# Editing a minibinder against the iron-dicitrate transporter substrate-binding subunit

The target was the iron-dicitrate transporter substrate-binding subunit from Enterobacteriaceae.

Target sequence: MVGKKREMQARLEQHKERMAQWASQLPKGTRVAFGTSREQQFNLHTQETWTGSVLASLGLNVPAAMAGASMPSIGLEQLLAVNPAWLLVAHYREESIVKRWQQDPLWQMLTARRSSRLLRSTVTPGRGCAVFAAERIAADTVKIFHHQPLTVVK

Starting binder: SDLREALQELLRLMRSAFDGGEPDEEFDRDFGGGSRESRIMRVVYRVVRELLDPAENENLSDETYRDARDRANAAMEILRKLLRERRRR

Backbone model:
Amino acid sequence: MVGKKREMQARLEQHKERMAQWASQLPKGTRVAFGTSREQQFNLHTQETWTGSVLASLGLNVPAAMAGASMPSIGLEQLLAVNPAWLLVAHYREESIVKRWQQDPLWQMLTARRSSRLLRSTVTPGRGCAVFAAERIAADTVKIFHHQPLTVVK
Amino acid sequence: SDLREALQELLRLMRSAFDGGEPDEEFDRDFGGGSRESRIMRVVYRVVRELLDPAENENLSDETYRDARDRANAAMEILRKLLRERRRR
């Protein structure tokens, strides 16, 4: 029993150190919009979501809940009101609404129009250990910032 | 500056789009309602408001300045298209 408690504390301390290291490699205060894209929906992960809270803990500026919704479905006009510097898209498909947005003239008013990163998510939020998921989000975010390939998990 | 000139022209186009009036802060609050034209106008108005500070800031990075200028130009093209479409009616 004592050994398990000490081991867990060591893993938590190691986790904190890794998260701080990744956070140190990111531009603090950068506006980031992360969301999951479908054919007709984009669900924005705000600060009140797991993924949004992890990004915020790395020092990024993640949108607050909108009209009380923690993960609202938003349109291009609402995305422009947020005006993120980075647009991170998980579950991007050929039939993604984001591909249609990129063809809309309004897209050109978006700061993120040239820095958006389309992801095929390899980590599903809520699967596996929460510590592991948070570290994967942090590591992937640092790779995106440095334009490095993401690690693919089958 | 190029950004100041672009913003001045953008403000002129905005006044034309609002028939000489200016929108108030309540116009800025509604993201989900109204005609497509109304929604476009709200987005353009918000972009204009965001660009006021950069237009008066002499210490902008080159990247921030170019981004602001490009966004202003995109907004102008959108307004010019809107005004052309209105004239055909």
């Amino acid at each position: 029993m004592v050994g398990k408690k000490r081991e867990m504390q060591a893993r938590l301390e190691q986790h904190k150190e890794r998260m701080a290291q990744w956070a140190s490699q990111l531009p603090k205060g950068t506006r980031v919009a992360f969301g999951t894209s479908r054919e007709q929906q984009f669900n924005l992960h705000t600060q009140e979501t797991w993924t949004g809270s992890v990004l915020a803990s790395l020092g990024l500026n993640v949108p607050a809940a909108m009209a009380g919704a923690s993960m609202p479905s938003i349109g291009l006009e609402q995305l422009l009101a947020v005006n993120p510097a980075w647009l991170l898209v998980a579950h991007y498909r050929e039939e993604s609404i984001v591909k249609r947005w990129q063809q809309d003239p309004l897209w050109q008013m978006l700061t993120a129009r040239r820095s958006s990163r389309l992801l095929r998510s390899t980590v599903t939020p809520g699967r596996g250990c929460a510590v592991f998921a948070a570290e994967r989000i942090a590591a992937d975010t640092v790779k995106i910032f440095h334009h490095q390939p993401l690690t693919v998990v089958k | 500056s190029d950004l100041r000139e672009a913003l001045q022209e953008l403000l002129r186009l905005m006044r034309s789009a609002f028939d000489g009036g200016e929108p108030d802060e309540e116009f800025d609050r509604d993201f989900g309602g109204g005609s497509r034209e109304s929604r476009i106008m709200r987005v353009v108005y918000r972009v204009v408001r965001e660009l006021l500070d950069p237009a008066e800031n002499e210490n902008l990075s080159d990247e921030t300045y170019r981004d602001a200028r490009d966004r202003a130009n995109a907004a102008m093209e959108i307004l010019r298209k809107l005004l052309r479409e209105r004239r055909r009616r």

All structures and binding outcomes here were computed, and none came from an experiment.

## 1. R46E and D67E

The first variant combined R46E in binder helix 3 with D67E in helix 4, and predicted affinity decreased sharply. R46 had rested against target A81, while D67 had hydrogen-bonded to target T111 and formed a salt bridge with target R113. The variant could not be placed reliably on the target, so either the reversed charge at 46 or the longer acid at 67 could have been responsible. Neither edit was kept.

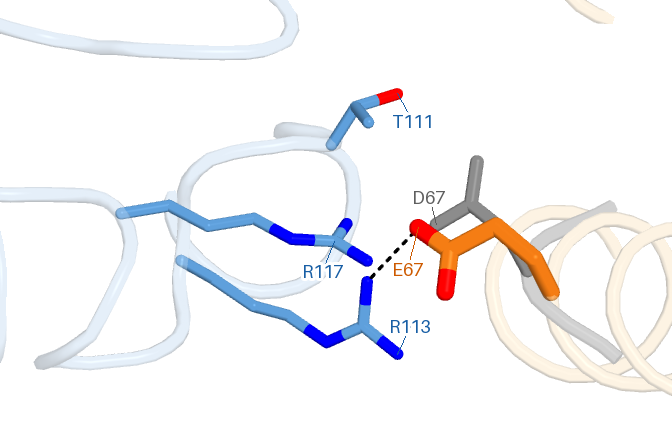
D67E is shown with the old side chain in gray, the new one in orange, and target T111, R113 and R117 in blue. Each close-up shows one of several predicted models, with close polar atoms joined by dashes; the description keeps to bonds found in a majority of the models.

## 2. I40M and R71E

With I40M in helix 3 and R71E in helix 4, the binder was predicted to bind far worse than the starting design. I40 had made a hydrophobic contact with target L106. R71 had lain against target M109 and hydrogen-bonded to its backbone. Glutamate cannot donate such a bond, a plausible cause of the loss, but no dependable complex emerged and I40M may have contributed.

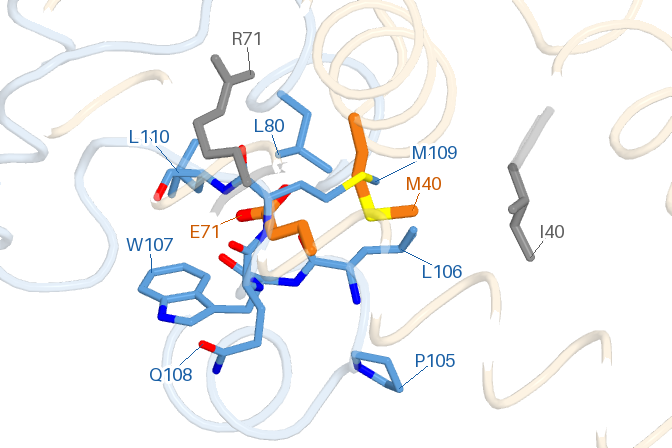
R71E and I40M are overlaid on the earlier pose, near target L106 and M109.

## 3. I40R and I78T

Next came I40R in helix 3 and I78T in helix 4, and predicted binding was improved. R40 preserved the contact with target L106 and added salt bridges to target E77 and D104. Arginine seemed suited to this spot, with a hydrocarbon stem for the leucine and a positive tip for the acids. T78 only grazed target P105, L106 and M109, where I78 had packed.

The binder also shifted, bringing its V47 against target L80 and breaking the salt bridge from its R39 to target E77. Neither edit could be credited alone, and both were carried forward.

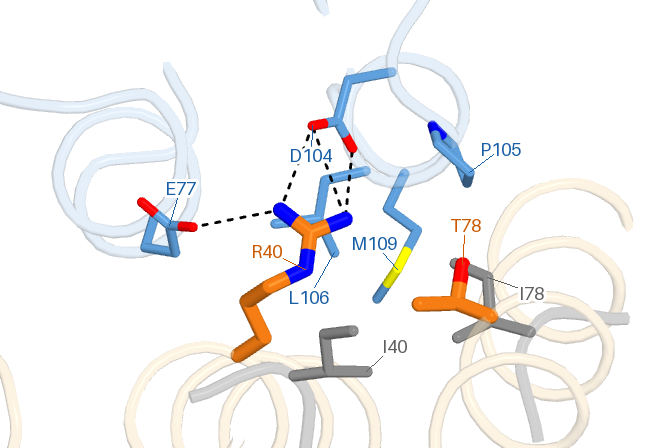
I40R and I78T appear with target E77, D104, P105, L106 and M109.

## 4. R29F, V43A, R71M and A75R

This variant carried R29F in a loop, V43A in helix 3, and R71M and A75R in helix 4. Its predicted affinity was much lower than that of the best design so far. R29 had touched target M66 and A67, V43 had sat among target E77, L80, A81 and L106, and R71 and A75 had met target M109. Lost packing at 43, lost hydrogen bonds at 71 or crowding at 75 could each have mattered, but there was no trustworthy pose to distinguish them.

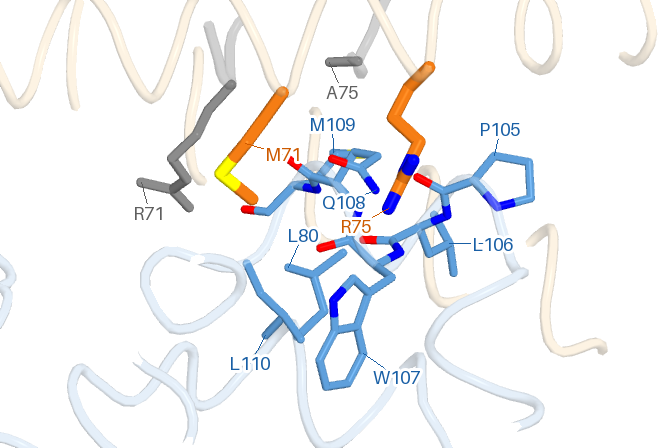
R71M and A75R are laid onto the earlier pose, beside target Q108, M109 and L110.

## 5. A6E and D70E

A6E in helix 1 and D70E in helix 4 together increased predicted affinity. Position 6 had no lasting contact with the target before or after. D70 had by now paired only with target R114, whereas E70 also reached target R113. The longer acid may have fitted these arginines better, although its effect was not isolated. Both edits were kept.

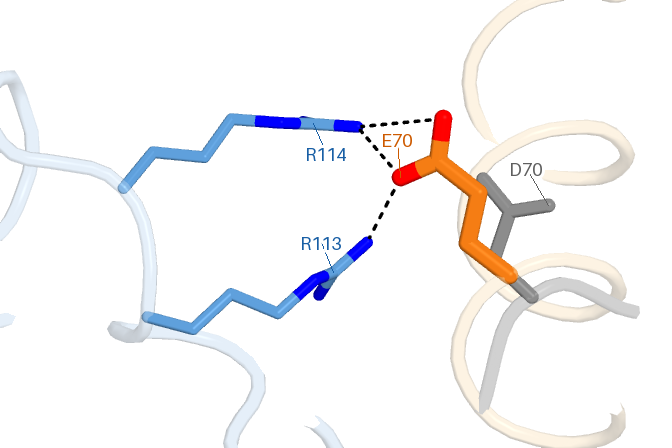
D70E is shown with target R113 and R114.

## 6. S16A, R40I, V47T and R86K

The edits were S16A in helix 1, R40I and V47T in helix 3, and R86K in helix 4, and predicted binding was reduced. I40 still met target L106 but gave up the salt bridges to target E77 and D104. T47 retained the contact with target M109 and lost the one with target L80. Positions 16 and 86 made no steady contacts, which pointed to the helix 3 edits as likelier causes. The variant was dropped.

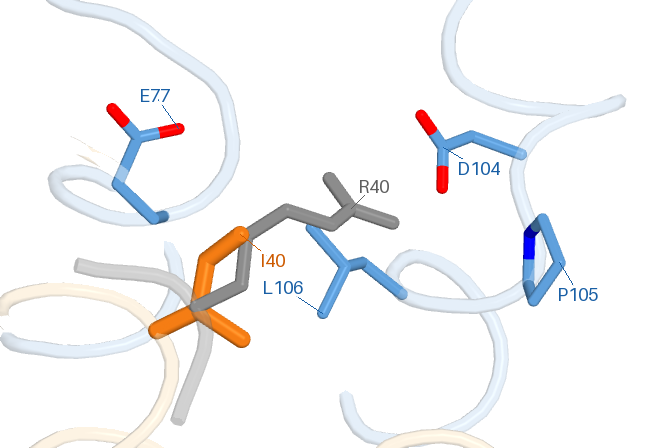
R40I appears among target E77, D104, P105 and L106.

## 7. P23L, V43L, V47T and A74G

A variant with P23L in helix 2, V43L and V47T in helix 3, and A74G in helix 4 was predicted to bind better. L43 stayed against target E77, L80 and A81 but left target L106. T47 again held only target M109, G74 merely brushed target Q108 and M109 where alanine had packed, and position 23 remained outside the interface.

These thinner contacts did not explain the gain, which may have arisen elsewhere. Binder R46 now hydrogen-bonded to the backbone of target L80, binder F31 met target E77, and the binder's own E77 met target P105. All four edits entered the best design so far.

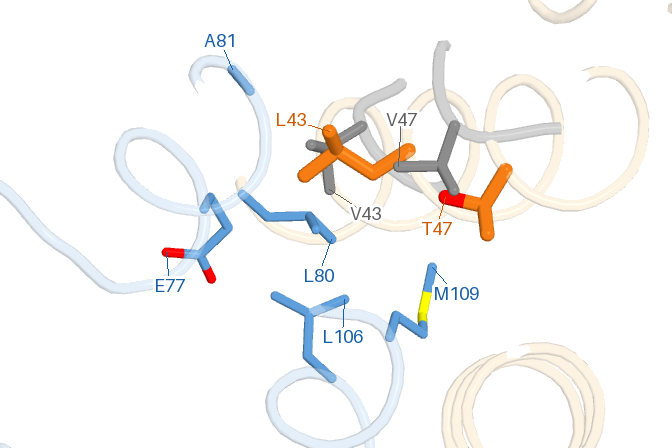
V43L and V47T are shown with target E77, L80, A81, L106 and M109.

## 8. K81Q and E85A

K81Q and E85A, both in helix 4, left predicted binding essentially unchanged. Q81 settled against target P105, which lysine had only skimmed, and position 85 made no steady contact in either form. Extra packing at this edge apparently added little, and the edits were not retained.

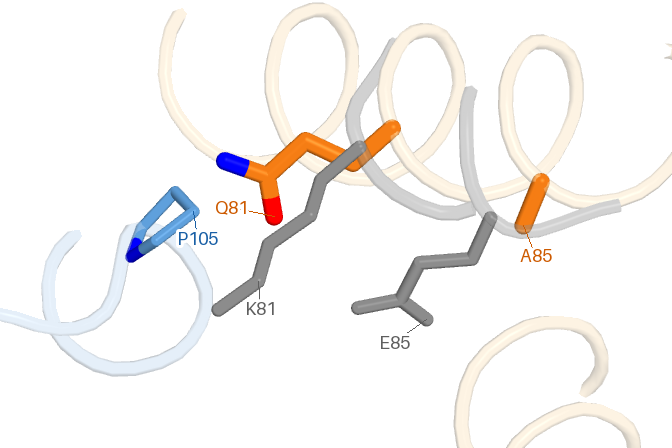
K81Q and E85A are shown with target P105.

## 9. R40K and G74S

Pairing R40K in helix 3 with G74S in helix 4 was expected to hurt binding badly. R40 had bridged target E77 and D104, and G74 had lain close to target P105, Q108 and M109. Lysine keeps the charge but lacks arginine's broad hydrogen-bonding group, while serine may have put a hydroxyl in a tight, partly nonpolar space. With no reliable bound structure, both explanations remained tentative.

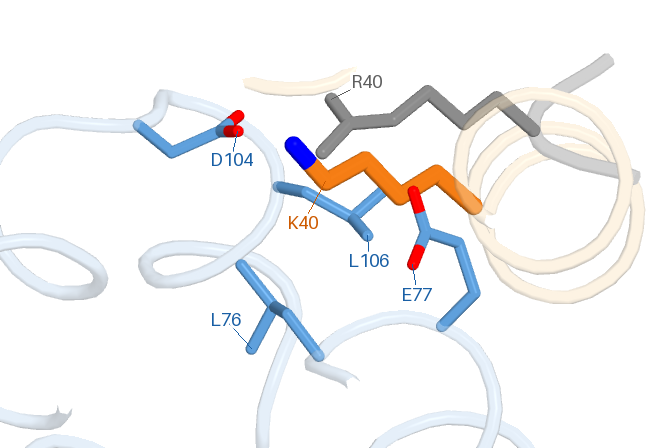
R40K is superimposed on the earlier pose, with target L76, E77, D104 and L106.

## 10. E70G and A75E

After E70G and A75E in helix 4, predicted affinity fell steeply. Glycine removed the acid that had paired with target R113 and R114, and it also tends to weaken helices. Glutamate put a charge where the small, nonpolar A75 had touched target M109. Either could have disrupted the interface, and the variant's placement was uncertain.

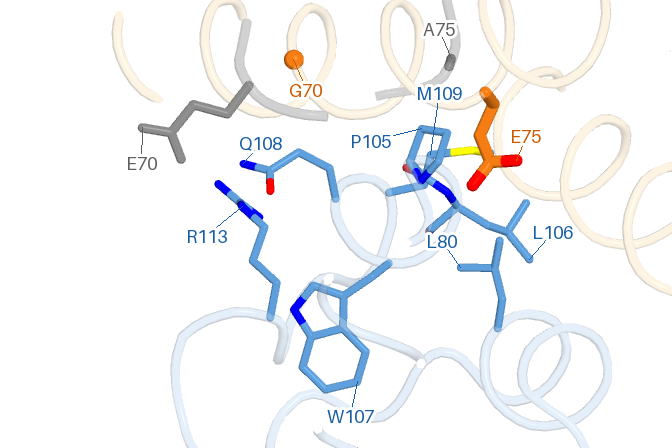
E70G and A75E are overlaid on the earlier pose, near target M109 and R113.

## 11. L43M and E70D

L43M in helix 3 and E70D in helix 4 gave a much lower predicted affinity. M43 kept target L80 and A81 but lost target E77, while D70 still paired with target R113 and R114. The binder moved, separating its F31 from target E77 and A81 and breaking the hydrogen bond from its R46 to target L80. Side-chain shape and reach therefore seemed to matter even when charge and hydrophobicity were conserved.

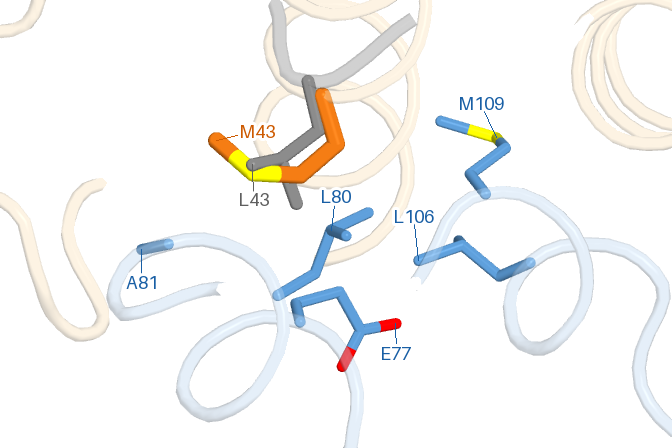
L43M appears with target E77, L80, A81, L106 and M109.

## 12. R40I and L43V

R40I and L43V restored two starting residues in helix 3, and predicted affinity stayed about level with the best design so far. I40 touched target E77 and L106 without the salt bridges, and V43 kept target L80 and A81 but lost target E77. Binder F31 moved to target M66 and V82, and binder R39 met target E77, perhaps compensating. The R40 salt bridges thus appeared dispensable in this setting. The edits were not carried forward.

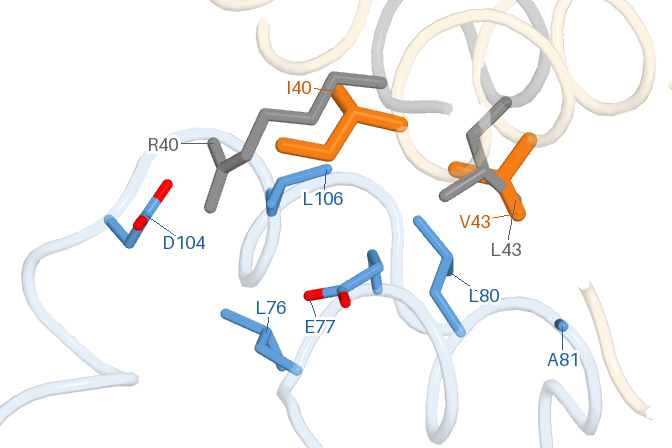
L43V and R40I are shown with target E77, L80, A81, D104 and L106.

## 13. D67P and R71Y

With D67P and R71Y in helix 4, predicted binding was greatly reduced. D67 had paired with target R113, and R71 had bonded to the backbone of target M109. Proline removed the charge and may have distorted the helix, while a rigid tyrosine may have been unable to reproduce arginine's bond. No convincing complex was available to check either idea.

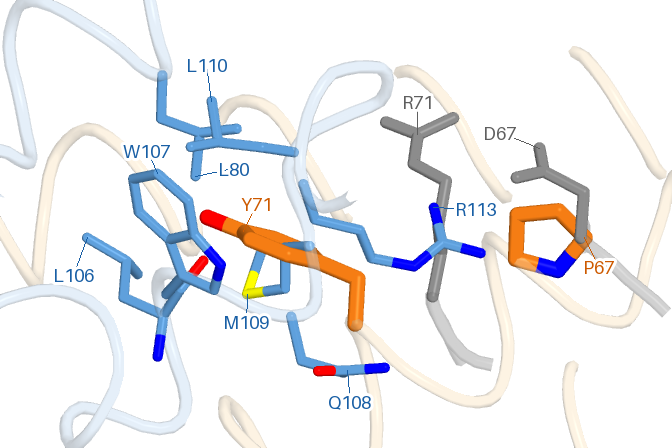
R71Y and D67P are laid onto the earlier pose, near target M109, L110 and R113.

## 14. E70L and R71M

E70L and R71M made neighboring helix 4 positions hydrophobic, and the variant was predicted to bind far worse. Its position on the target was unresolved. Leucine could not replace the salt bridges to target R113 and R114, nor methionine the hydrogen bond to target M109. Any relief of repulsion between binder R71 and target R113 was apparently outweighed.

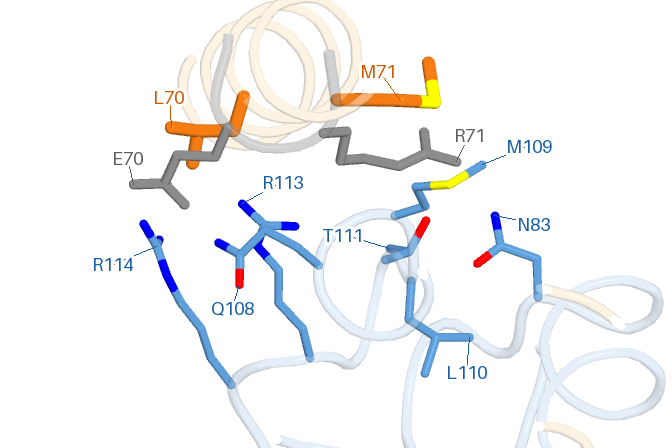
R71M and E70L are superimposed on the earlier pose, with target M109, T111, R113 and R114.

## 15. R40Y, E63W, R71I and E77I

R40Y in helix 3 was combined with E63W, R71I and E77I in helix 4, and predicted affinity decreased greatly. The old side chains had linked binder R40 to target E77 and D104, binder E63 to target R114, binder R71 to target M109, and binder E77 to target P105. Losing so much polar chemistry probably contributed, but no credible pose emerged and no single edit could be blamed.

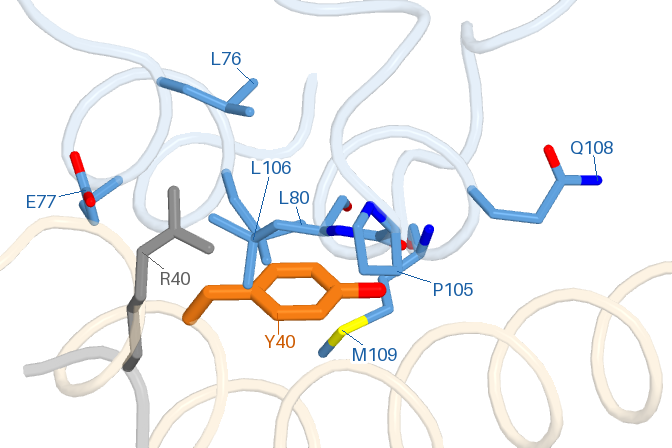
R40Y is overlaid on the earlier pose, near target L76, E77, L80 and L106.

## What the predictions favored

The best design overall was variant 7, which carried A6E, P23L, I40R, V43L, V47T, D70E, A74G and I78T. It had a confidently modelled interface and was predicted to bind far better than the start.

Final binder: SDLREELQELLRLMRSAFDGGELDEEFDRDFGGGSRESRRMRLVYRTVRELLDPAENENLSDETYRDARERANGAMETLRKLLRERRRR

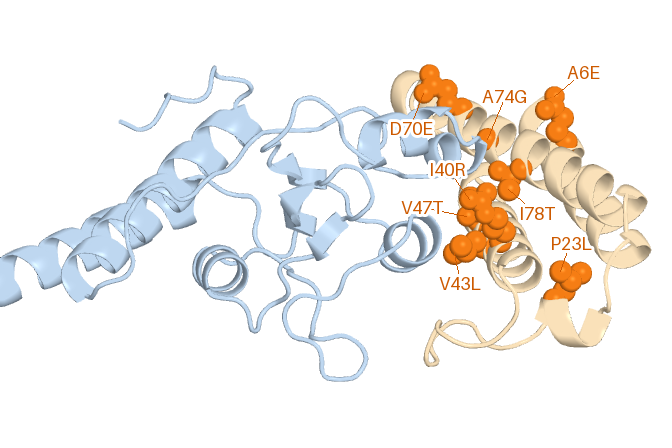
The final complex shows the target in pale blue and the binder in pale orange, with side chains changed from the start as orange spheres.

Along binder helix 3, the predictions favored packing against target L80, A81, L106 and M109. Leucine or valine served at 43, alongside V44 and a compact threonine or valine at 47. Binder R46 added hydrogen bonds to the target backbone, and F31 added aromatic packing from a loop. Arginine at 40 complemented target E77 and D104, although isoleucine was tolerated in one combination.

Along helix 4, the predictions favored acids at 63, 67 and 70 facing target R113 and R114, with glutamate at 70 in the best design. They also favored arginine at 71 for the backbone of target M109, glycine or alanine at 74, and alanine at 75. Threonine at 78 supplied a hydrogen bond to the backbone of target L106.

The changes to avoid were replacing R71 or D67, removing the acid at 70, and putting a large charged residue at 75. Each always accompanied a large predicted loss, though never as a lone edit. Even conservative pairs, R40K with G74S and L43M with E70D, were strongly disfavored.